# A helical minibinder against tRNA-specific adenosine deaminase

## The surface

The surface we are looking at is a patch of beta strands, bordered by loops and helical stretches, on a bacterial tRNA-specific adenosine deaminase. A 78-residue minibinder lays two helices across it. Every structure and every effect on binding here comes from computation, and none from experiment.

Here is the target: MKRALHQAKQGLMRDEVPVGVVLYHEPLSRVIFEGHNLTQTLNTPLAHAEMLAIQEGLRALKAPFLTDCTLYVTLEPCAFCAAGLILSRVGRVVFGAYNPKGGALVHGPHLFDTSPSFAPSYVGGVREDEAGQLLQTFFQQKRKASPEAPDFGPWGG

And here is the starting binder: MEEEARNILDDLEFMRDMFVALMRNFRRARSSDGERREFYLKRFKRNAKYMVRHTRSLIRKMRRFIRSLRRERRRRRR

Co-folded model of the target and the binder:
Amino acid sequence: MKRALHQAKQGLMRDEVPVGVVLYHEPLSRVIFEGHNLTQTLNTPLAHAEMLAIQEGLRALKAPFLTDCTLYVTLEPCAFCAAGLILSRVGRVVFGAYNPKGGALVHGPHLFDTSPSFAPSYVGGVREDEAGQLLQTFFQQKRKASPEAPDFGPWGG
Amino acid sequence: MEEEARNILDDLEFMRDMFVALMRNFRRARSSDGERREFYLKRFKRNAKYMVRHTRSLIRKMRRFIRSLRRERRRRRR
């Protein structure tokens, strides 16, 4: 989680939503990917940190699945990323901050608990205060820069 | 050798972070009632199950590391 938080801070510095990720390959004991949200940088709403990690992990391991990998992410995945984690068969997901508005694991559709087949194992709340603080800083900065912009309360979309 | 030690340190720090998360959910459950209490107990159980698996993996890594230290001592004595 420490390296994922570092990546989230890099995203914050680039005016990206500060969600960081690390994809760890357990058998090799190696980090395969680390990165952060790039939705503004790549001009696509699909460039979530989790999706970048999945795509690079499959490419780097030259494998159809990420069964032996653990994904560390600083925010509870949304439904889009949760579905991607199911399809890629990521073995384990560790997340930091809970995401009541946009999360899909312990909130919303509970995708890992309701999947009819494979679903990753998961745990949350790991260093949630640090992860939450980065998000709070980002949205406070957005309000300051654009005072008439909508308030994106606890972790807006 | 040093890579193995780094991996064990990273795992120990993660275990500490998981323990903090586990205790937080237990305290939240204890100070809640009804549906909120059940919500936090579900988080606690999930975290506890994950910690059990992680602990087993960590014990295996530590045993390997101890064996590698014994091999290094034998080499230096020869």

Substitutions are always in the binder, and each trial modifies the best design so far, the incumbent.

## The strands and the neighbouring loop

Trial 1 combines N25Y in helix 1 with R43W in helix 2. The binder's N25 only grazes target Y98, while its R43 rests against that ring. On the matter of this pair, predicted binding suffers. The variant finds no reliable placement on the target. The added bulk may crowd the loop, though we cannot say which ring is responsible.

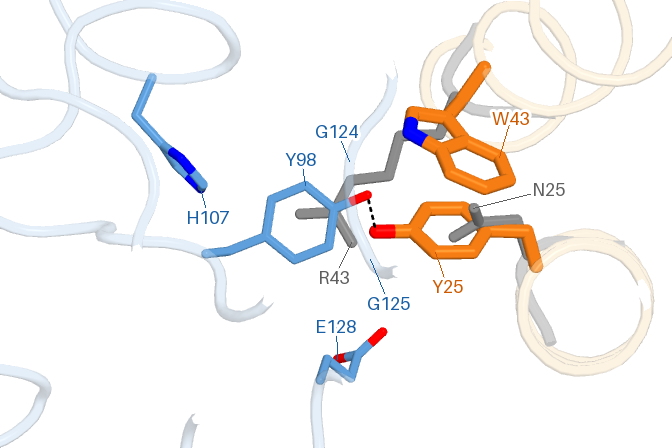
R43W and N25Y near target Y98, H107 and E128, with old side chains gray, new ones orange and target residues blue. Here and below, any dashes link polar atoms that lie close in one sampled model; the description keeps to bonds found in a majority of the models.

Trial 2 makes F14L and N47E. The binder's F14 sits on target Y72, V94 and V126; its N47 touches V123 and hydrogen-bonds to the G124 backbone. With both applied, binding is predicted to be roughly maintained, so the incumbent stays. Leucine covers the same residues, and glutamate trades the backbone bond for one to target Y98. Either both are tolerated or their effects cancel.

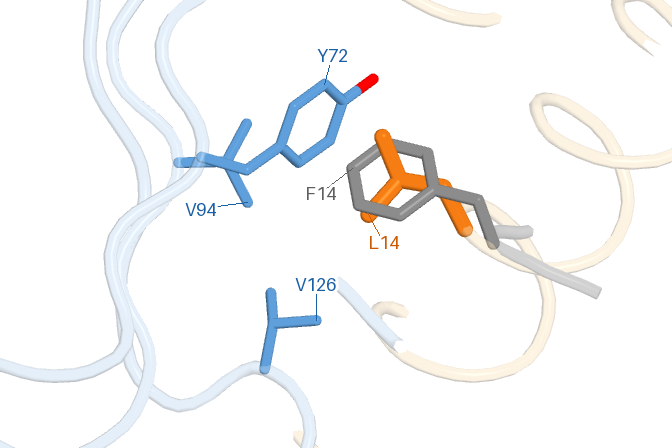
F14L beside target Y72, V94 and V126.

Trial 3 brings D10H and Y50W. The binder's D10 has no lasting contact, and its Y50 lies on target R92, V94 and V123. Basically, the pair pushes predicted binding upward, and both are carried forward. Tryptophan keeps those partners, spreads onto target S121 and Y122, and hydrogen-bonds to the Y122 backbone. H10 makes no steady contact here, so the broader ring is the likelier cause, though it is not tested alone.

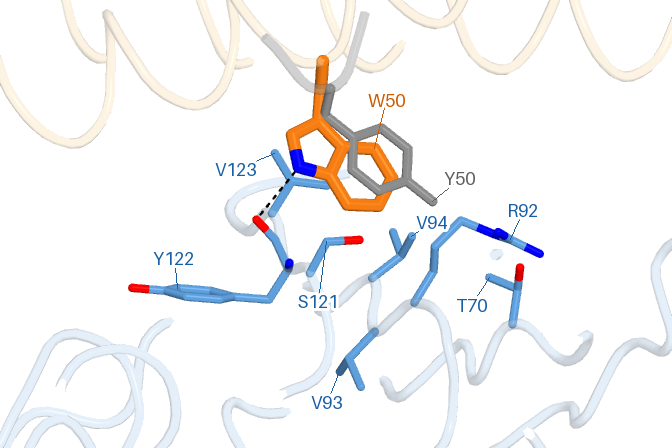
Y50W among target R92, V94, S121, Y122 and V123.

## The loops along the edge

Trial 4 pairs D17Q with F39Y. In helix 1, D17 touches target V126 and forms a salt bridge with R127; in helix 2, F39 leans on target H107. Here, predicted binding suffers. Y39 adds a hydrogen bond to H107, but Q17 loses both V126 and the salt bridge. The missing negative charge is a plausible culprit.

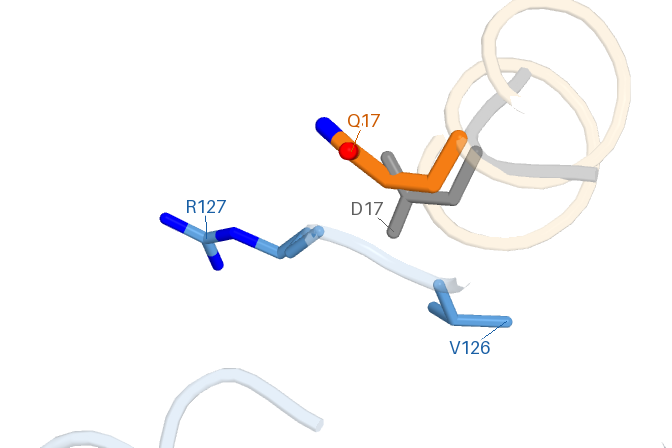
D17Q beside target V126 and R127.

Trial 5 changes that same partner of target V126 and R127 alone, with D17K. With it applied, expected binding is sharply reduced. No dependable bound arrangement emerges. Lysine would put a positive charge opposite the target's arginine, so both trials at this position suggest that it wants an acid.

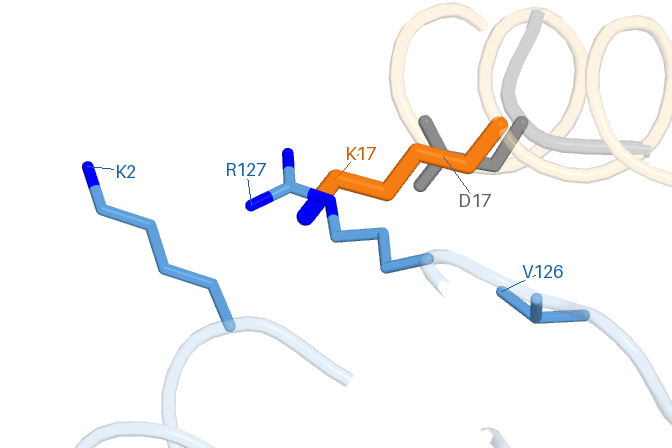
D17K laid onto the earlier design's pose, near target K2, V126 and R127.

Trial 6 is R43V, replacing the arginine that rests on target Y98. Basically, this pushes predicted binding nowhere, and arginine stays. Valine still meets Y98 and also reaches target V106, while a few contacts come and go elsewhere. The site seems to need neither charge nor length, just modest nonpolar contact.

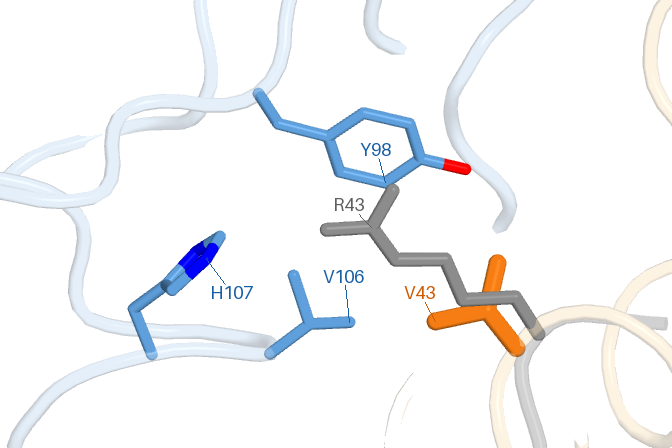
R43V near target Y98, V106 and H107.

Trial 7 makes A21S and R24H in helix 1. The binder's A21 sits against target G125, and its R24 forms salt bridges with E128 and D129. As for this pair, modelled binding suffers. Serine gains a hydrogen bond to the G125 backbone, but histidine hardly reaches D129. Shorter and mostly uncharged, it is probably a poor stand-in for arginine against these acids.

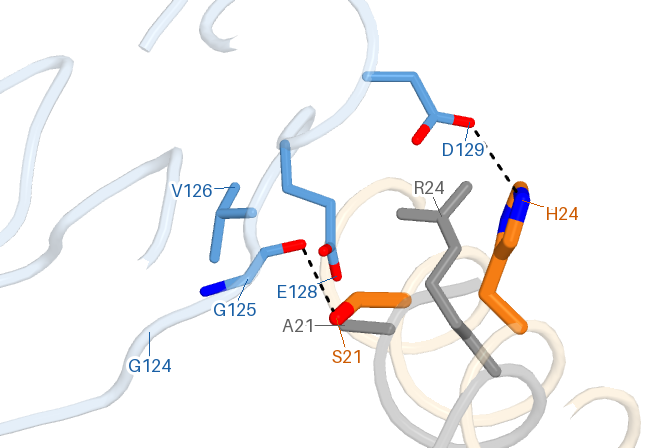
A21S and R24H along target G125, E128 and D129.

## Helix 1 and helix 2 over the strands

Trial 8 tries N7S and F14Y. The binder's N7 brushes target Y24 and S29, and in this incumbent F14 rests on target V94. With these applied, computed binding is reduced. The complex is too uncertain to read contacts from. A hydroxyl may be unwelcome on that nonpolar patch, but the serine could also contribute.

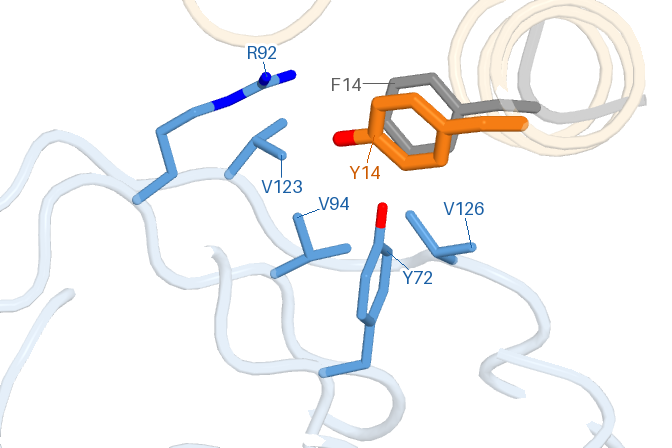
F14Y near target Y72, R92, V94 and V126.

Trial 9 combines E3R with R46H. The binder's E3 skims target L28 and S29; its R46 forms a salt bridge with D113, hydrogen-bonds to Y122, and lies against Y122 and V123. Basically, predicted binding goes nowhere, and neither is kept. R3 only brushes L28. H46 gives up the salt bridge but stays on Y122, bonding to its backbone. New hydrogen bonds, from binder W50 to target S121 and binder H54 to target R92, may compensate.

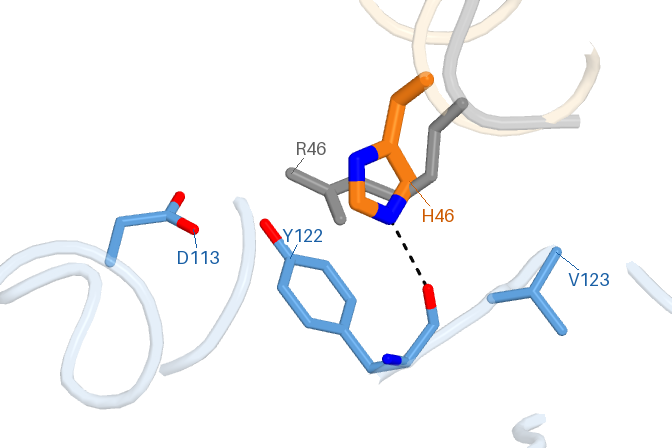
R46H beside target D113, Y122 and V123.

Trial 10 puts E3W with F14Y, again replacing the light touch on target L28 and S29 and the ring on V94. On the matter of this combination, predicted binding suffers. W3 settles on target S29 and Y14 on Y72 and V94, while binder W50 loses its backbone hydrogen bond. The contacts explain little, but tyrosine is common to this setback and trial 8, which casts suspicion on its hydroxyl.

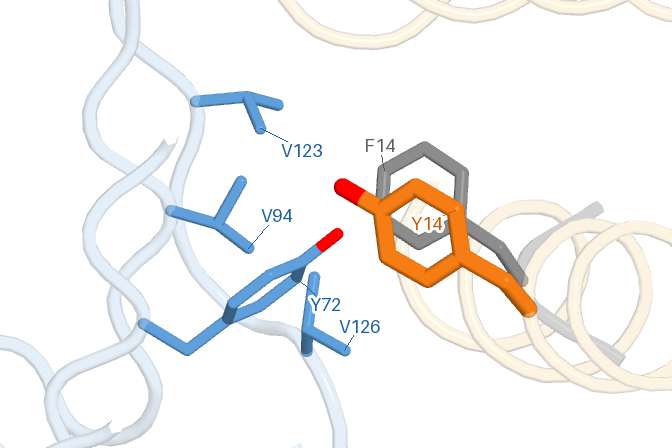
F14Y against target Y72 and V94, with V123 and V126 nearby.

Trial 11 replaces the same two residues, with their same contacts, using E3R and F14L. With these applied, binding is predicted to be enhanced, and this becomes the incumbent. L14 touches target Y72 as well as V94. R3 lies on target L28 and S29, its backbone bonding to S29, and binder N7 gains hydrogen bonds to target Y24 and E26. Helix 1 seems to seat better, although W50 loses its backbone bond. Each substitution appeared earlier in a neutral pair, so neither gets sole credit.

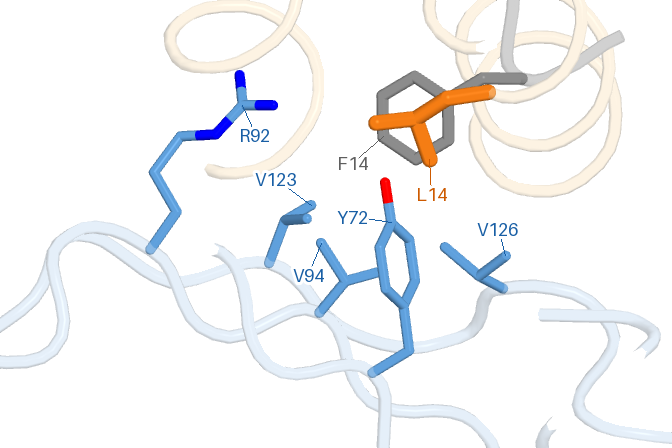
F14L among target Y72, R92, V94 and V126.

Trial 12 is L14Q, changing only the leucine on target Y72 and V94. Basically, it pushes predicted binding downward. Glutamine keeps Y72 but leaves V94, and binder R3 and N7 lose some of their new contacts. Together with the tyrosine results, this suggests that position 14 prefers a purely hydrocarbon side chain.

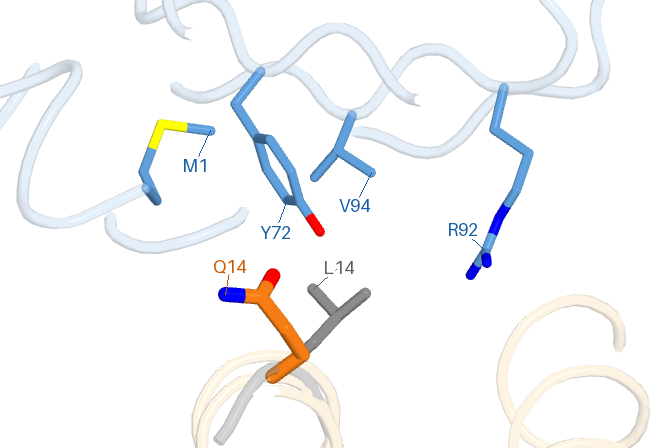
L14Q near target Y72, R92 and V94.

Trial 13 makes N7L and N47D. The binder's N7 hydrogen-bonds to target Y24 and E26, while its N47 touches V123 and bonds to the G124 backbone. For this pair, expected binding suffers. Both new residues still touch the target, but those hydrogen bonds vanish, and binder W50 slips off target R92, V94 and Y122. Neither leucine nor aspartate has a side-chain donor, which may be the trouble at either site.

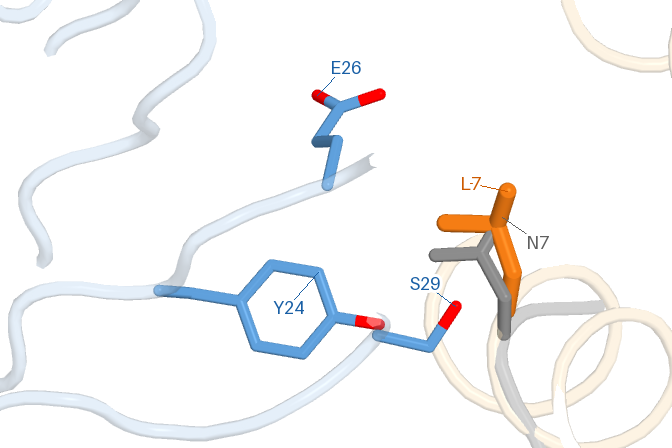
N7L beside target Y24, E26 and S29.

## Helix 2 and the outlying positions

Trial 14 is N47Q, at the asparagine that meets target V123 and the G124 backbone. With it applied, predicted binding is enhanced, and glutamine is kept. Its contacts are the same, though farther away binder R6 gains a hydrogen bond to the target's S29 backbone. The contacts leave the gain largely unexplained; perhaps the longer amide reaches more comfortably, or suits the helix better.

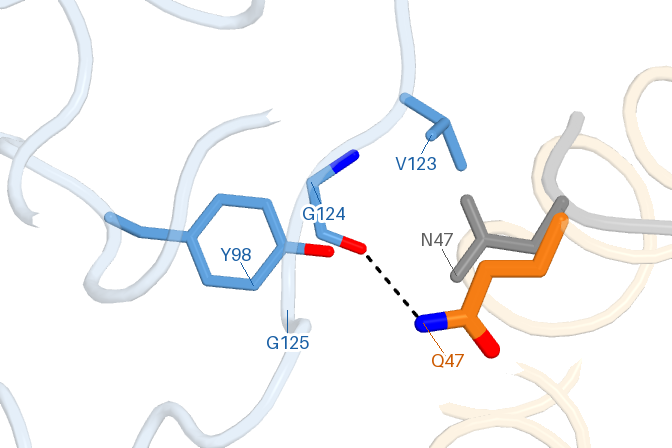
N47Q alongside target Y98, V123 and G124.

Trial 15 pairs R46Y with W50T. The binder's R46 holds target D113 by a salt bridge and Y122 by packing and a hydrogen bond; its W50 covers Y122 and V123. Basically, this pushes predicted binding far downward. Y46 stays on Y122 and bonds to its backbone but loses D113, and T50 touches only V123. Since trial 9 tolerated losing that salt bridge, the missing tryptophan is the stronger suspect.

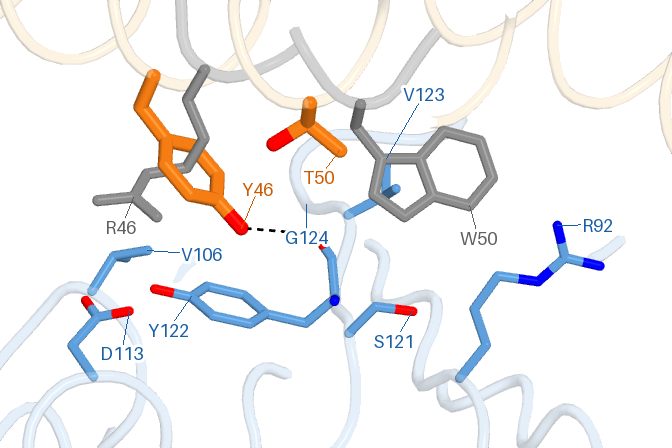
R46Y and W50T facing target D113, Y122 and V123.

Trial 16 makes L9E in helix 1 and V52I in helix 2, where neither old residue has a stable contact with the target. On the matter of this pair, predicted binding improves, and both are kept. The new residues have no stable target contact either, so the interface offers no explanation. An effect on the binder's own fold is possible.

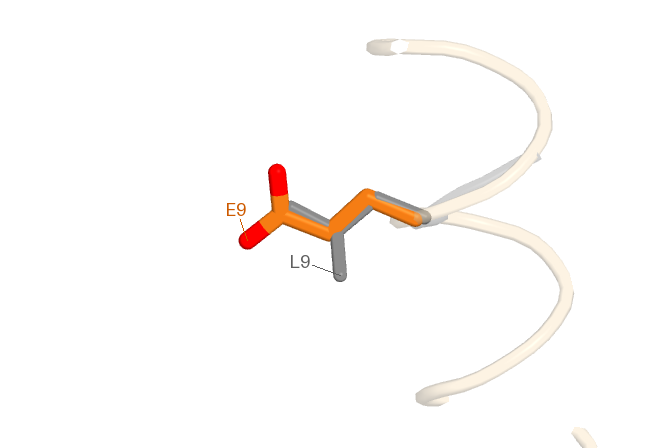
L9E, with no target residue close enough to be drawn.

## What this surface asks for

The best design overall comes from trial 16 and carries E3R, L9E, D10H, F14L, N47Q, Y50W and V52I. Its modelled interface is confident, and it is predicted to bind far better than the starting design.

Here is its sequence: MEREARNIEHDLELMRDMFVALMRNFRRARSSDGERREFYLKRFKRQAKWMIRHTRSLIRKMRRFIRSLRRERRRRRR

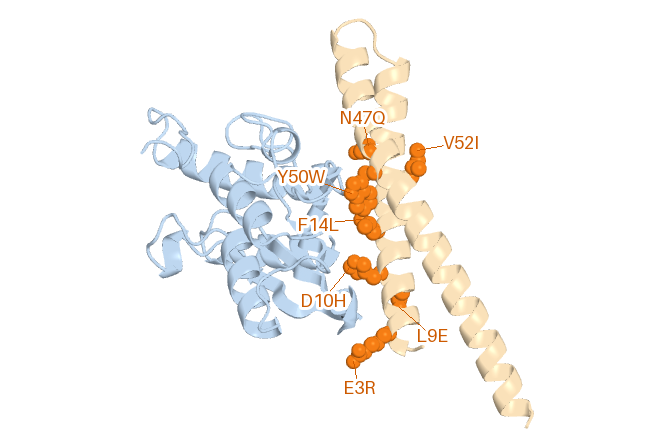
The whole final complex, target pale blue and binder pale orange, with side chains that differ from the start as orange spheres.

The predictions favor a nonpolar centre over the target's strands. Binder position 14 suits a hydrocarbon such as leucine against target Y72 and V94. Position 50 seems to want a broad aromatic over target V94, Y122 and V123, and position 47 an amide, preferably glutamine, for the G124 backbone.

Around that centre, they favor matched charges: an acid at binder position 17 for target R127 and, less certainly, arginine at 24 for target E128 and D129. The best design also has binder R3, R6 and N7 gathered around target S29, and binder H10 on target Y24 and Y72. Binder position 43 accepts arginine or valine, and 46 appears to tolerate histidine.

The clearest things to avoid, by these predictions, are a positive charge at binder position 17 and a polar group at 14. On the evidence of paired substitutions only, be wary too of shrinking 50, adding bulky rings at 25 and 43, or removing the amides at 7 and 47 together.